Substitutions in a minibinder against a Streptomyces acyl carrier protein

The target is an acyl carrier protein from Streptomyces.

Target sequence: MPLTYDTLVSVLAEVTGVDEELITPQTTLLDIEMDSLLLVEFAVVLEERHGVDLADNLDLTQGSTIADLVQALAEQSPNAAAAPSTTAAQ

Starting binder sequence: SRHSAREWIRKALERFIEEGGDDEEAIRRVIRRIIDVLEELIEEGEEEEFEEVISFLKEFAPKFSRRHRRYIRFIIKMFENLRERKKEAAQ

Folding the sequences together gives this model.
Amino acid sequence: MPLTYDTLVSVLAEVTGVDEELITPQTTLLDIEMDSLLLVEFAVVLEERHGVDLADNLDLTQGSTIADLVQALAEQSPNAAAAPSTTAAQ
Amino acid sequence: SRHSAREWIRKALERFIEEGGDDEEAIRRVIRRIIDVLEELIEEGEEEEFEEVISFLKEFAPKFSRRHRRYIRFIIKMFENLRERKKEAAQ
Repeated sequence: MPLTYDTLVSVLAEVTGVDEELITPQTTLLDIEMDSLLLVEFAVVLEERHGVDLADNLDLTQGSTIADLVQALAEQSPNAAAAPSTTAAQ
Repeated sequence: SRHSAREWIRKALERFIEEGGDDEEAIRRVIRRIIDVLEELIEEGEEEEFEEVISFLKEFAPKFSRRHRRYIRFIIKMFENLRERKKEAAQ
């Protein structure tokens, strides 16, 4: 199943307990109190449900936004969400 | 002592595996403690002990199911990155 912004926000809300309506693309991981344990739990949920591996390719910080997270994950997906061939042209 | 943290982590992970390796509350408690230990070692600048804990986690990780190995792998990567950022900030 392809990973979308809406799915990411749903998982973030589930893990953190923050209402989905309060999460925006400009929200930071710090804003939703995403500490190290919650980040680990989020990463495990993504891997289990969507086959996404956060551990190898993300440079996430507490100042990273949800938009940054979505972009990083889209770039990592080798199947449907990967940017079409543009990365190979660079 | 410093080797006590590593010994505690070892015993806790071994117990988790011996009890079936599927108690999600048990693994969360162990992971929380591992995170606390690593954060403290980085804050205190205990580089040798930090590396020993990381090395132990890497050695132990294959004993988990693939699912729980993700916890350990992600923790290792996250804290290695944090340590590098702290070293860069200190320069």

All structures and binding effects described here come from prediction rather than measurement.

Round 1 makes R73E/K77Q in the binder, and predicted binding is about the same. R73 forms salt bridges with target D53 and D56, which the negatively charged glutamate gives up, while Q77 rests against target A55 as the lysine does. Those bridges appear dispensable, and the starting design remains the baseline.

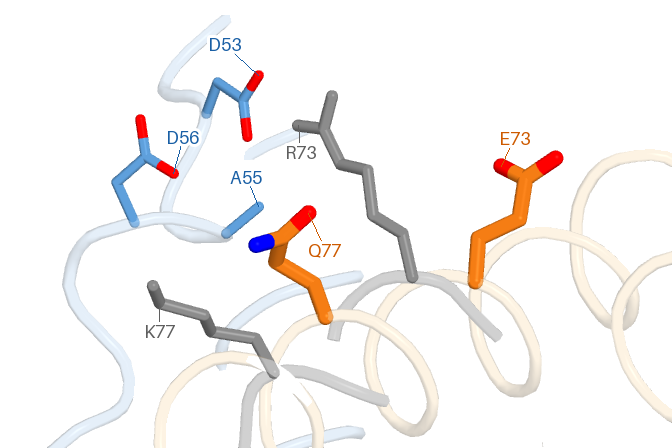
R73E/K77Q is shown with target D53, A55 and D56, with old side chains gray, new ones orange and target residues blue. Each close-up shows one of several predicted models, with close polar atoms joined by dashes; a bond that most other predictions lack is treated as absent in the text.

Round 2, I75E/M78I, is predicted to bind worse and is dropped. Binder I75 grazes target V40, and binder M78 lies against target S36 and L39. The variant cannot be placed reliably on the target, so its contacts are unknown. A charge beside valine or a stiffer, branched side chain at 78 could be responsible.

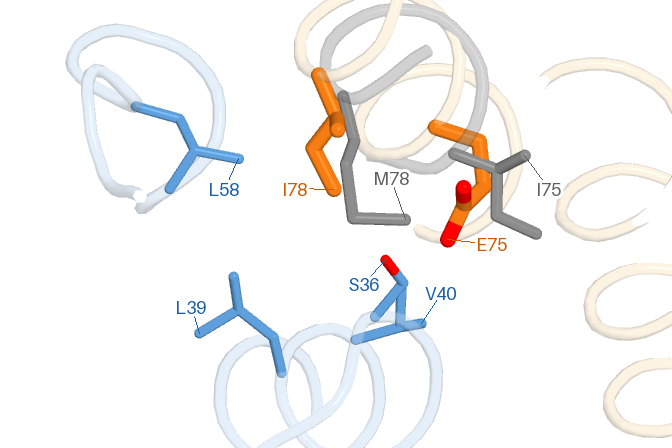
I75E/M78I is shown with target S36, L39, V40 and L58.

In round 3, Y71I/R85F weakens the modelled interaction and is discarded. Binder Y71 covers target V40 and V44, whereas R85 only brushes the target loop from D59 to T61. No dependable binding geometry emerges. Isoleucine may cover the valines less well than a ring, though R85F could also contribute.

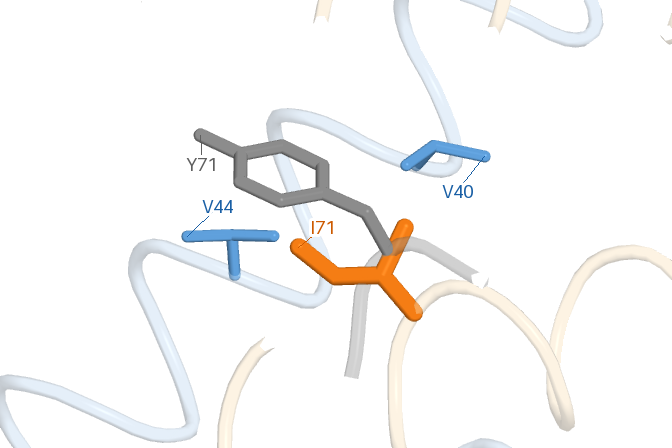
Y71I is shown with target V40 and V44.

Round 4 tries F74K/M78Q, a predicted loss that leaves the baseline in place. Binder F74 sits among target L39, V40, A43, L54 and A55, with M78 nearby. The variant's position is uncertain, but a charge and an amide plausibly suit this greasy surface poorly, since burying polar groups costs them their contact with water.

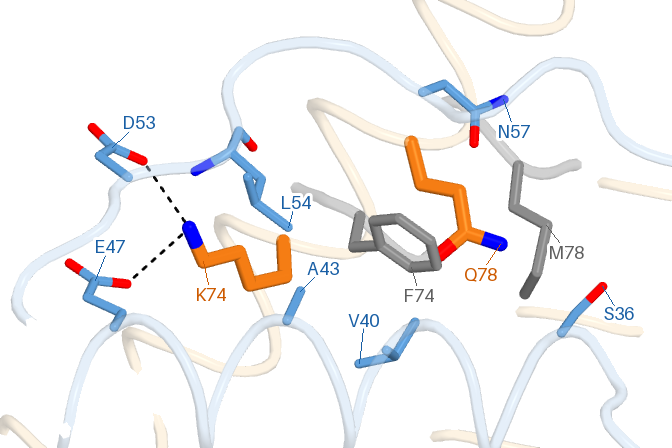
F74K/M78Q is shown with target S36, V40, A43, E47, D53, L54 and N57.

With R67A/F74H in round 5, predicted affinity hardly moves, and the baseline stands. Alanine gives up the salt bridge to target E48, but binder R70 picks one up. H74 contacts a smaller patch, target A43 and V44, and hydrogen-bonds to target E47, while binder I31 gains contact with target L37. The gains and losses may cancel.

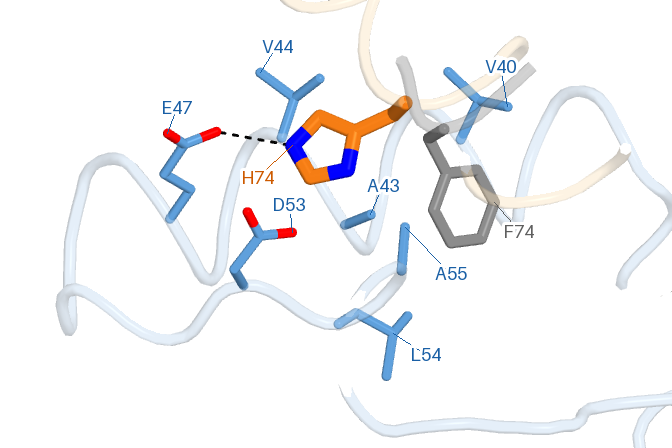
F74H is shown with target V40, A43, V44, E47, D53, L54 and A55.

Round 6, E39L/R85S, has lower predicted affinity and is set aside. Binder E39 accepts a hydrogen bond from target S36, which a leucine side chain cannot do, and serine shortens the side chain near the target's D59 loop. Without a trustworthy model of the complex, either explanation remains open.

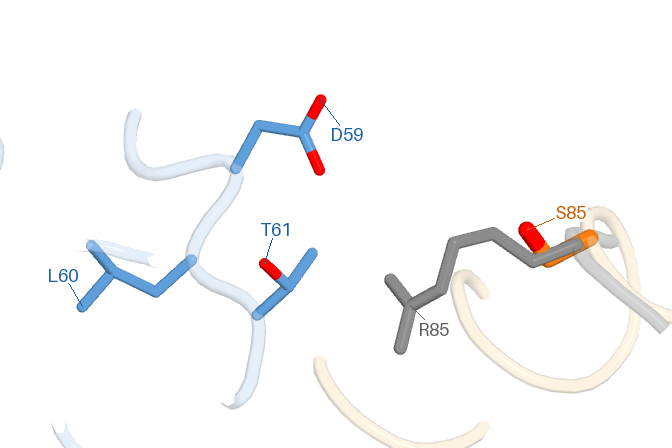
R85S is shown near target D59, L60 and T61, with the variant laid onto the earlier design's pose.

Round 7 makes F74Y/N81I, which is predicted to bind better and becomes the baseline. Y74 keeps most of the phenylalanine's nonpolar contacts, trading target L39 for V44 and L58, and adds hydrogen bonds to target E47, D53 and the backbone of L54. Tyrosine seems well matched to a hydrophobic patch with an acidic rim. I81 lies against target L58 and D59, where asparagine only skims L58. Binder R70 also gains a bridge to target E48, and binder I75 settles against target V40. Either substitution, or both, may supply the gain.

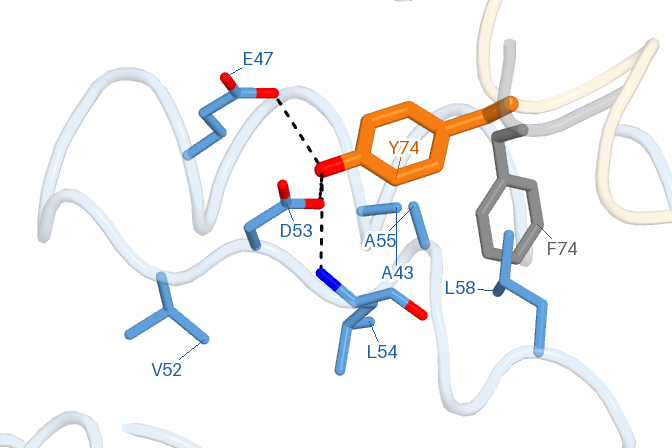
F74Y is shown with target A43, E47, V52, D53, L54, A55 and L58.

In round 8, E39I/R70E gives a predicted loss and is not kept. The variant has no reliable placement. Isoleucine cannot preserve the hydrogen bond to target S36, and glutamate replaces an arginine that bridges target E47 and E48, so charge repulsion is another likely cost.

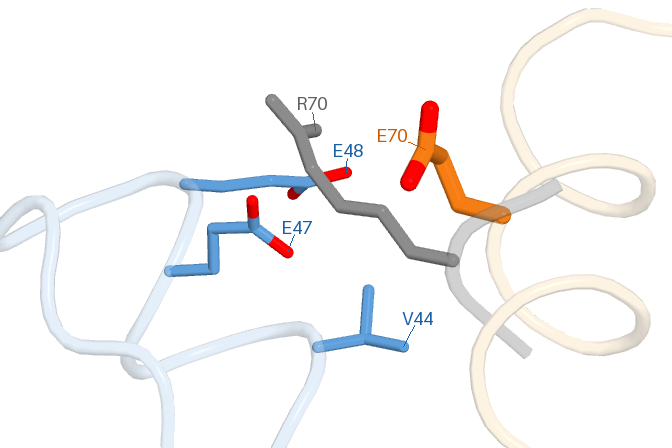
R70E is shown with target V44, E47 and E48.

Round 9 tests R67I/Y74K, and the modelled interaction gets weaker, so the baseline holds. The substitutions remove binder R67's bridge to target E48 and the ring at 74, leaving the binding geometry unresolved. Lysine at 74 again accompanies a loss, suggesting that nearby target acids do not make up for a missing ring.

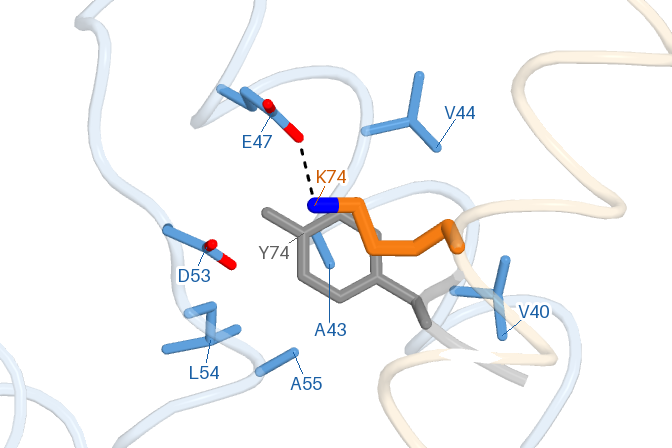
Y74K is shown with target V40, A43, V44, E47, D53, L54 and A55.

Round 10, R67I/R85I, is predicted to bind far worse and is rejected. In the baseline, binder R67 pairs with target E48 and binder R85 hydrogen-bonds to the backbone of target D59. Isoleucine can do neither, and no credible complex emerges. Since R67A is tolerated in round 5, the E48 bridge alone probably does not explain this.

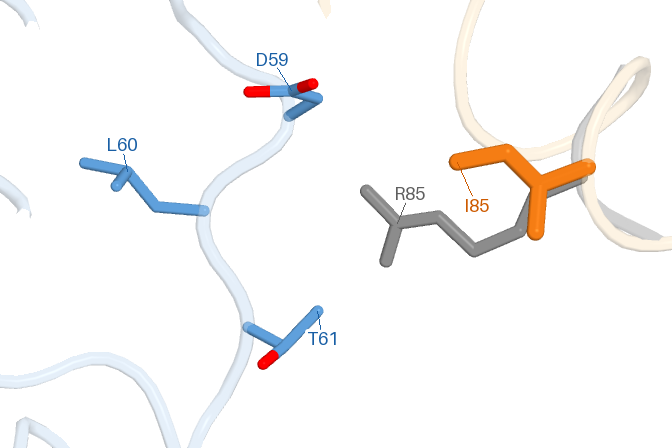
R85I is shown near target D59, L60 and T61, with the variant laid onto the earlier design's pose.

In round 11, R73K/L82K brings a predicted gain and is carried forward. K73 keeps the salt bridges that the arginine now makes with target E47 and D53. K82 hydrogen-bonds to target S36, where leucine has no lasting contact. That bond and the extra positive charge facing an acidic target may help, but the two substitutions are not tested separately.

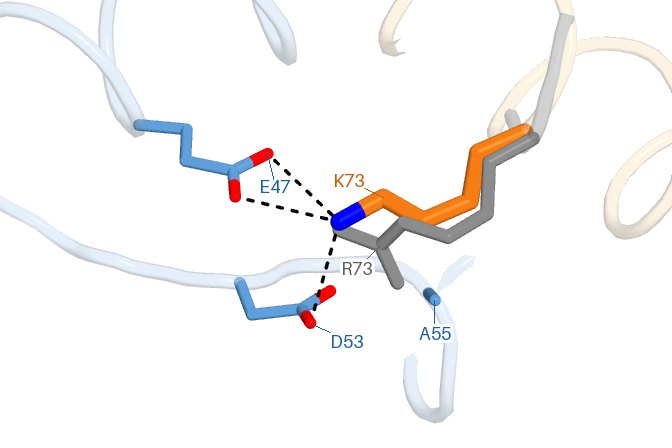
R73K is shown with target E47, D53 and A55.

Round 12 makes E39R/K82P, which lowers predicted affinity and is dropped. Binder R39 still hydrogen-bonds to target S36, but P82 loses that bond and only grazes target D59. Binder I75 loses target V40 and binder R85 loses its backbone bond to D59, although binder I81 gains target D56. Proline may distort the binder's fourth helix, which carries all of these shifted contacts.

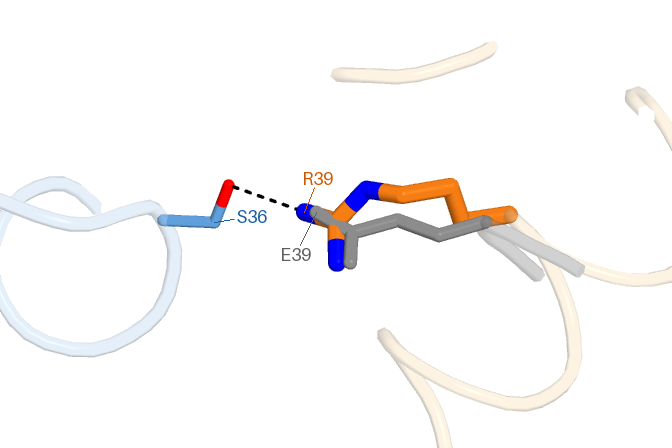
E39R is shown with target S36.

With R32Y/Y71W in round 13, the design is predicted to bind worse, and the baseline is retained. Binder Y32 still touches target L37 but trades a salt bridge with target D35 for a hydrogen bond and close contact. W71 keeps target E41 and V44 but loses V40. The missing charge pair or the bulkier ring's fit could account for the loss.

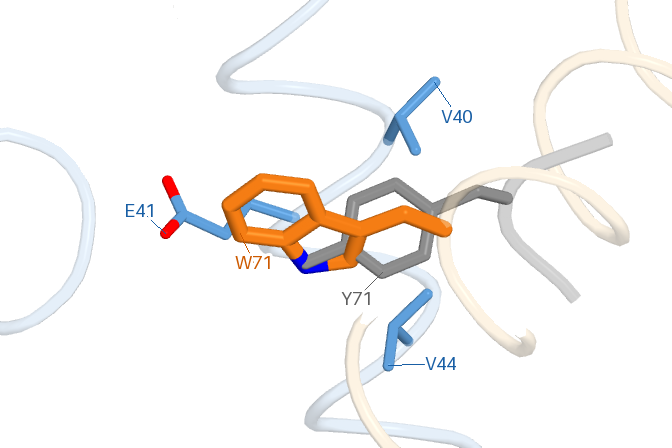
Y71W is shown with target V40, E41 and V44.

Round 14, I31V/K82Y, leaves predicted binding essentially unchanged and is not adopted. Binder V31 still reaches target L37. Y82 loses the hydrogen bond to target S36, and binder R32 loses its bridge to target D35, so neither interaction looks essential.

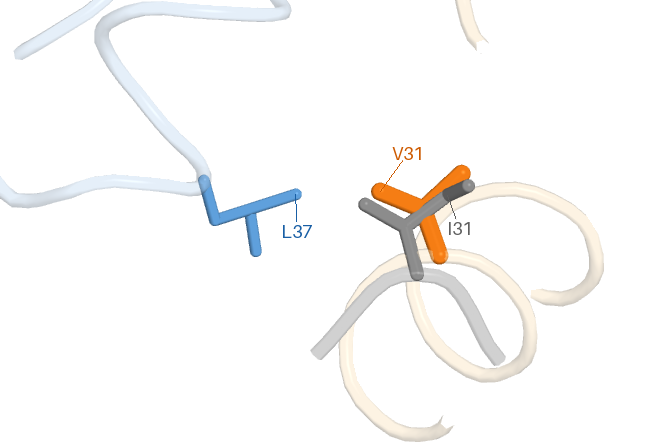
I31V is shown with target L37.

Round 15 tries I31L/R85K, with no clear predicted change, so the baseline stays. Binder L31 maintains contact with target L37. K85 remains against target D59, swapping a backbone hydrogen bond for a salt bridge, and binder M78 gains target L58. Either long, positive side chain seems to serve at 85.

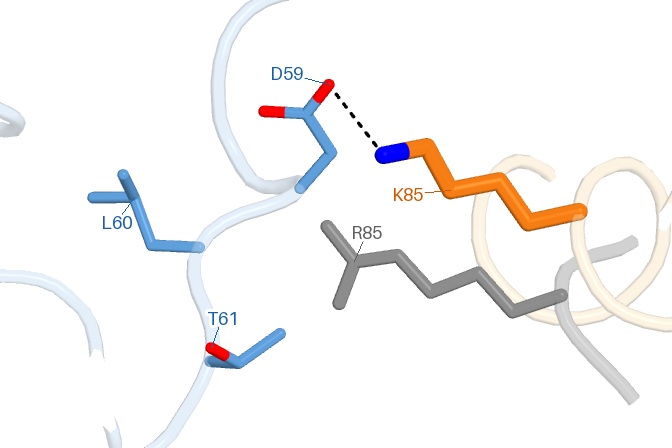
R85K is shown with target D59, L60 and T61.

In round 16, K77A/M78L strengthens the modelled interaction and becomes the baseline. A77 still meets target A55. L78 keeps target S36 and L39 and exchanges V40 for L58. Meanwhile binder Y71 loses target V40 and E41, and binder Y74 loses target L58. Leucine may fit this nonpolar surface better, and alanine favors a helix, but the contacts alone do not explain the gain.

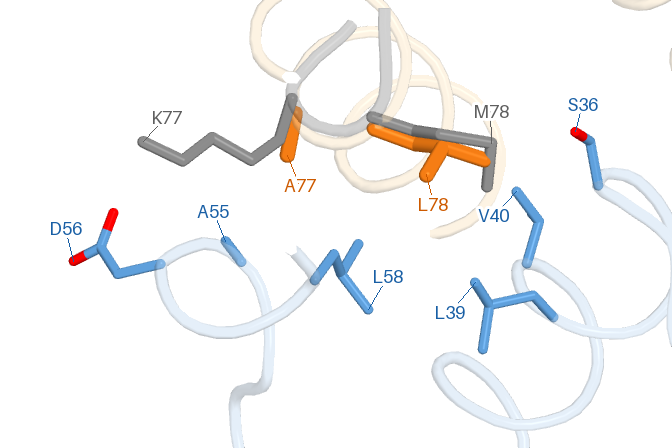
K77A/M78L is shown with target S36, L39, V40, A55, D56 and L58.

Round 17, E19L/A90Q, makes no real difference to predicted affinity and is not kept. Neither binder position engages the target consistently before or after, which fits the outcome.

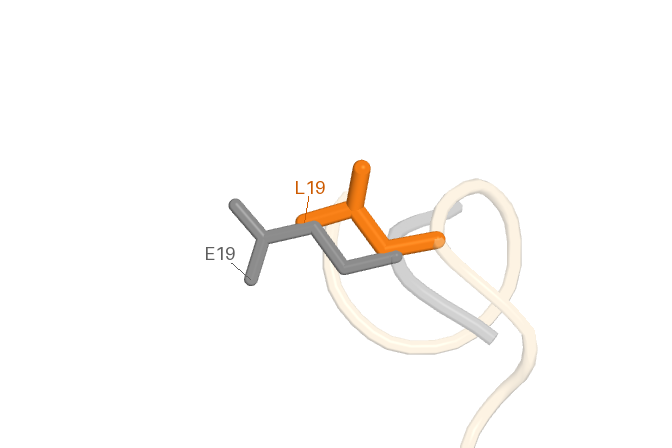
E19L is shown, with no target residue close enough to be drawn.

Round 18 makes L41A/F79M in the binder, a predicted gain that is adopted. Position 41 has no lasting target contact in either form, and M79, like the phenylalanine, only skims target S36. Binder Y71, however, regains target V40 and E41. The effect may be indirect, perhaps through how the binder's helices settle together.

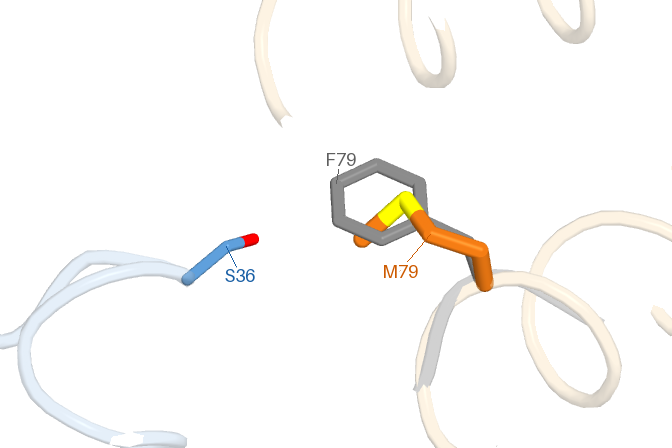
F79M is shown with target S36.

This is the best design overall, carrying L41A/R73K/F74Y/K77A/M78L/F79M/N81I/L82K. It is predicted to bind far better than the starting design, and its interface is modelled with confidence.

Final binder sequence: SRHSAREWIRKALERFIEEGGDDEEAIRRVIRRIIDVLEEAIEEGEEEEFEEVISFLKEFAPKFSRRHRRYIKYIIALMEIKRERKKEAAQ

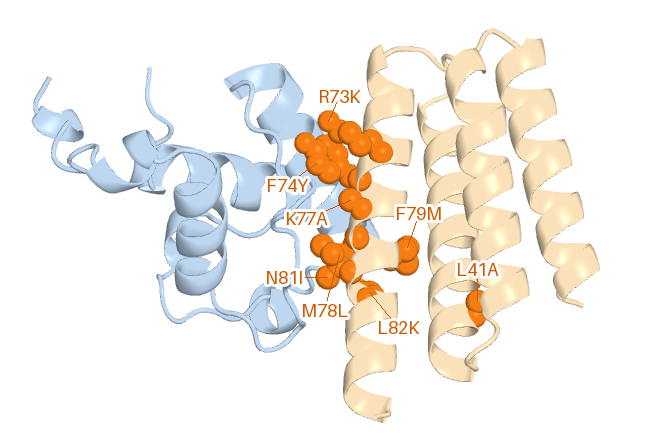
The final complex is shown with the target pale blue, the binder pale orange and side chains that differ from the start as orange spheres.

The predictions favor a binder with a nonpolar center and a largely positive rim, mostly on its fourth helix. At the center, binder Y74 covers target V40, A43, V44, L54 and A55 while hydrogen-bonding to E47 and D53. Binder Y71 and I75 cover target V40, a small residue suffices at binder 77, and binder L78 and I81 extend the nonpolar contact to target L58. From the second helix, binder I35 lies against target S36 and L37, and binder E39 hydrogen-bonds to S36.

Around the rim, the predictions favor arginine or lysine facing the target's acids: binder 28 at E41, 32 at D35, 67 and 70 at E48, 70 and 73 at E47, and 85 at D59, though some individual bridges appear expendable. They disfavor lysine at binder 74, acids at 70 or 75, isoleucine or glutamine at 78, isoleucine or tryptophan at 71, proline at 82, aliphatic residues at 39, isoleucine at 67 and uncharged residues at 85. Every substitution is tested as part of a pair, so each of these preferences is an inference.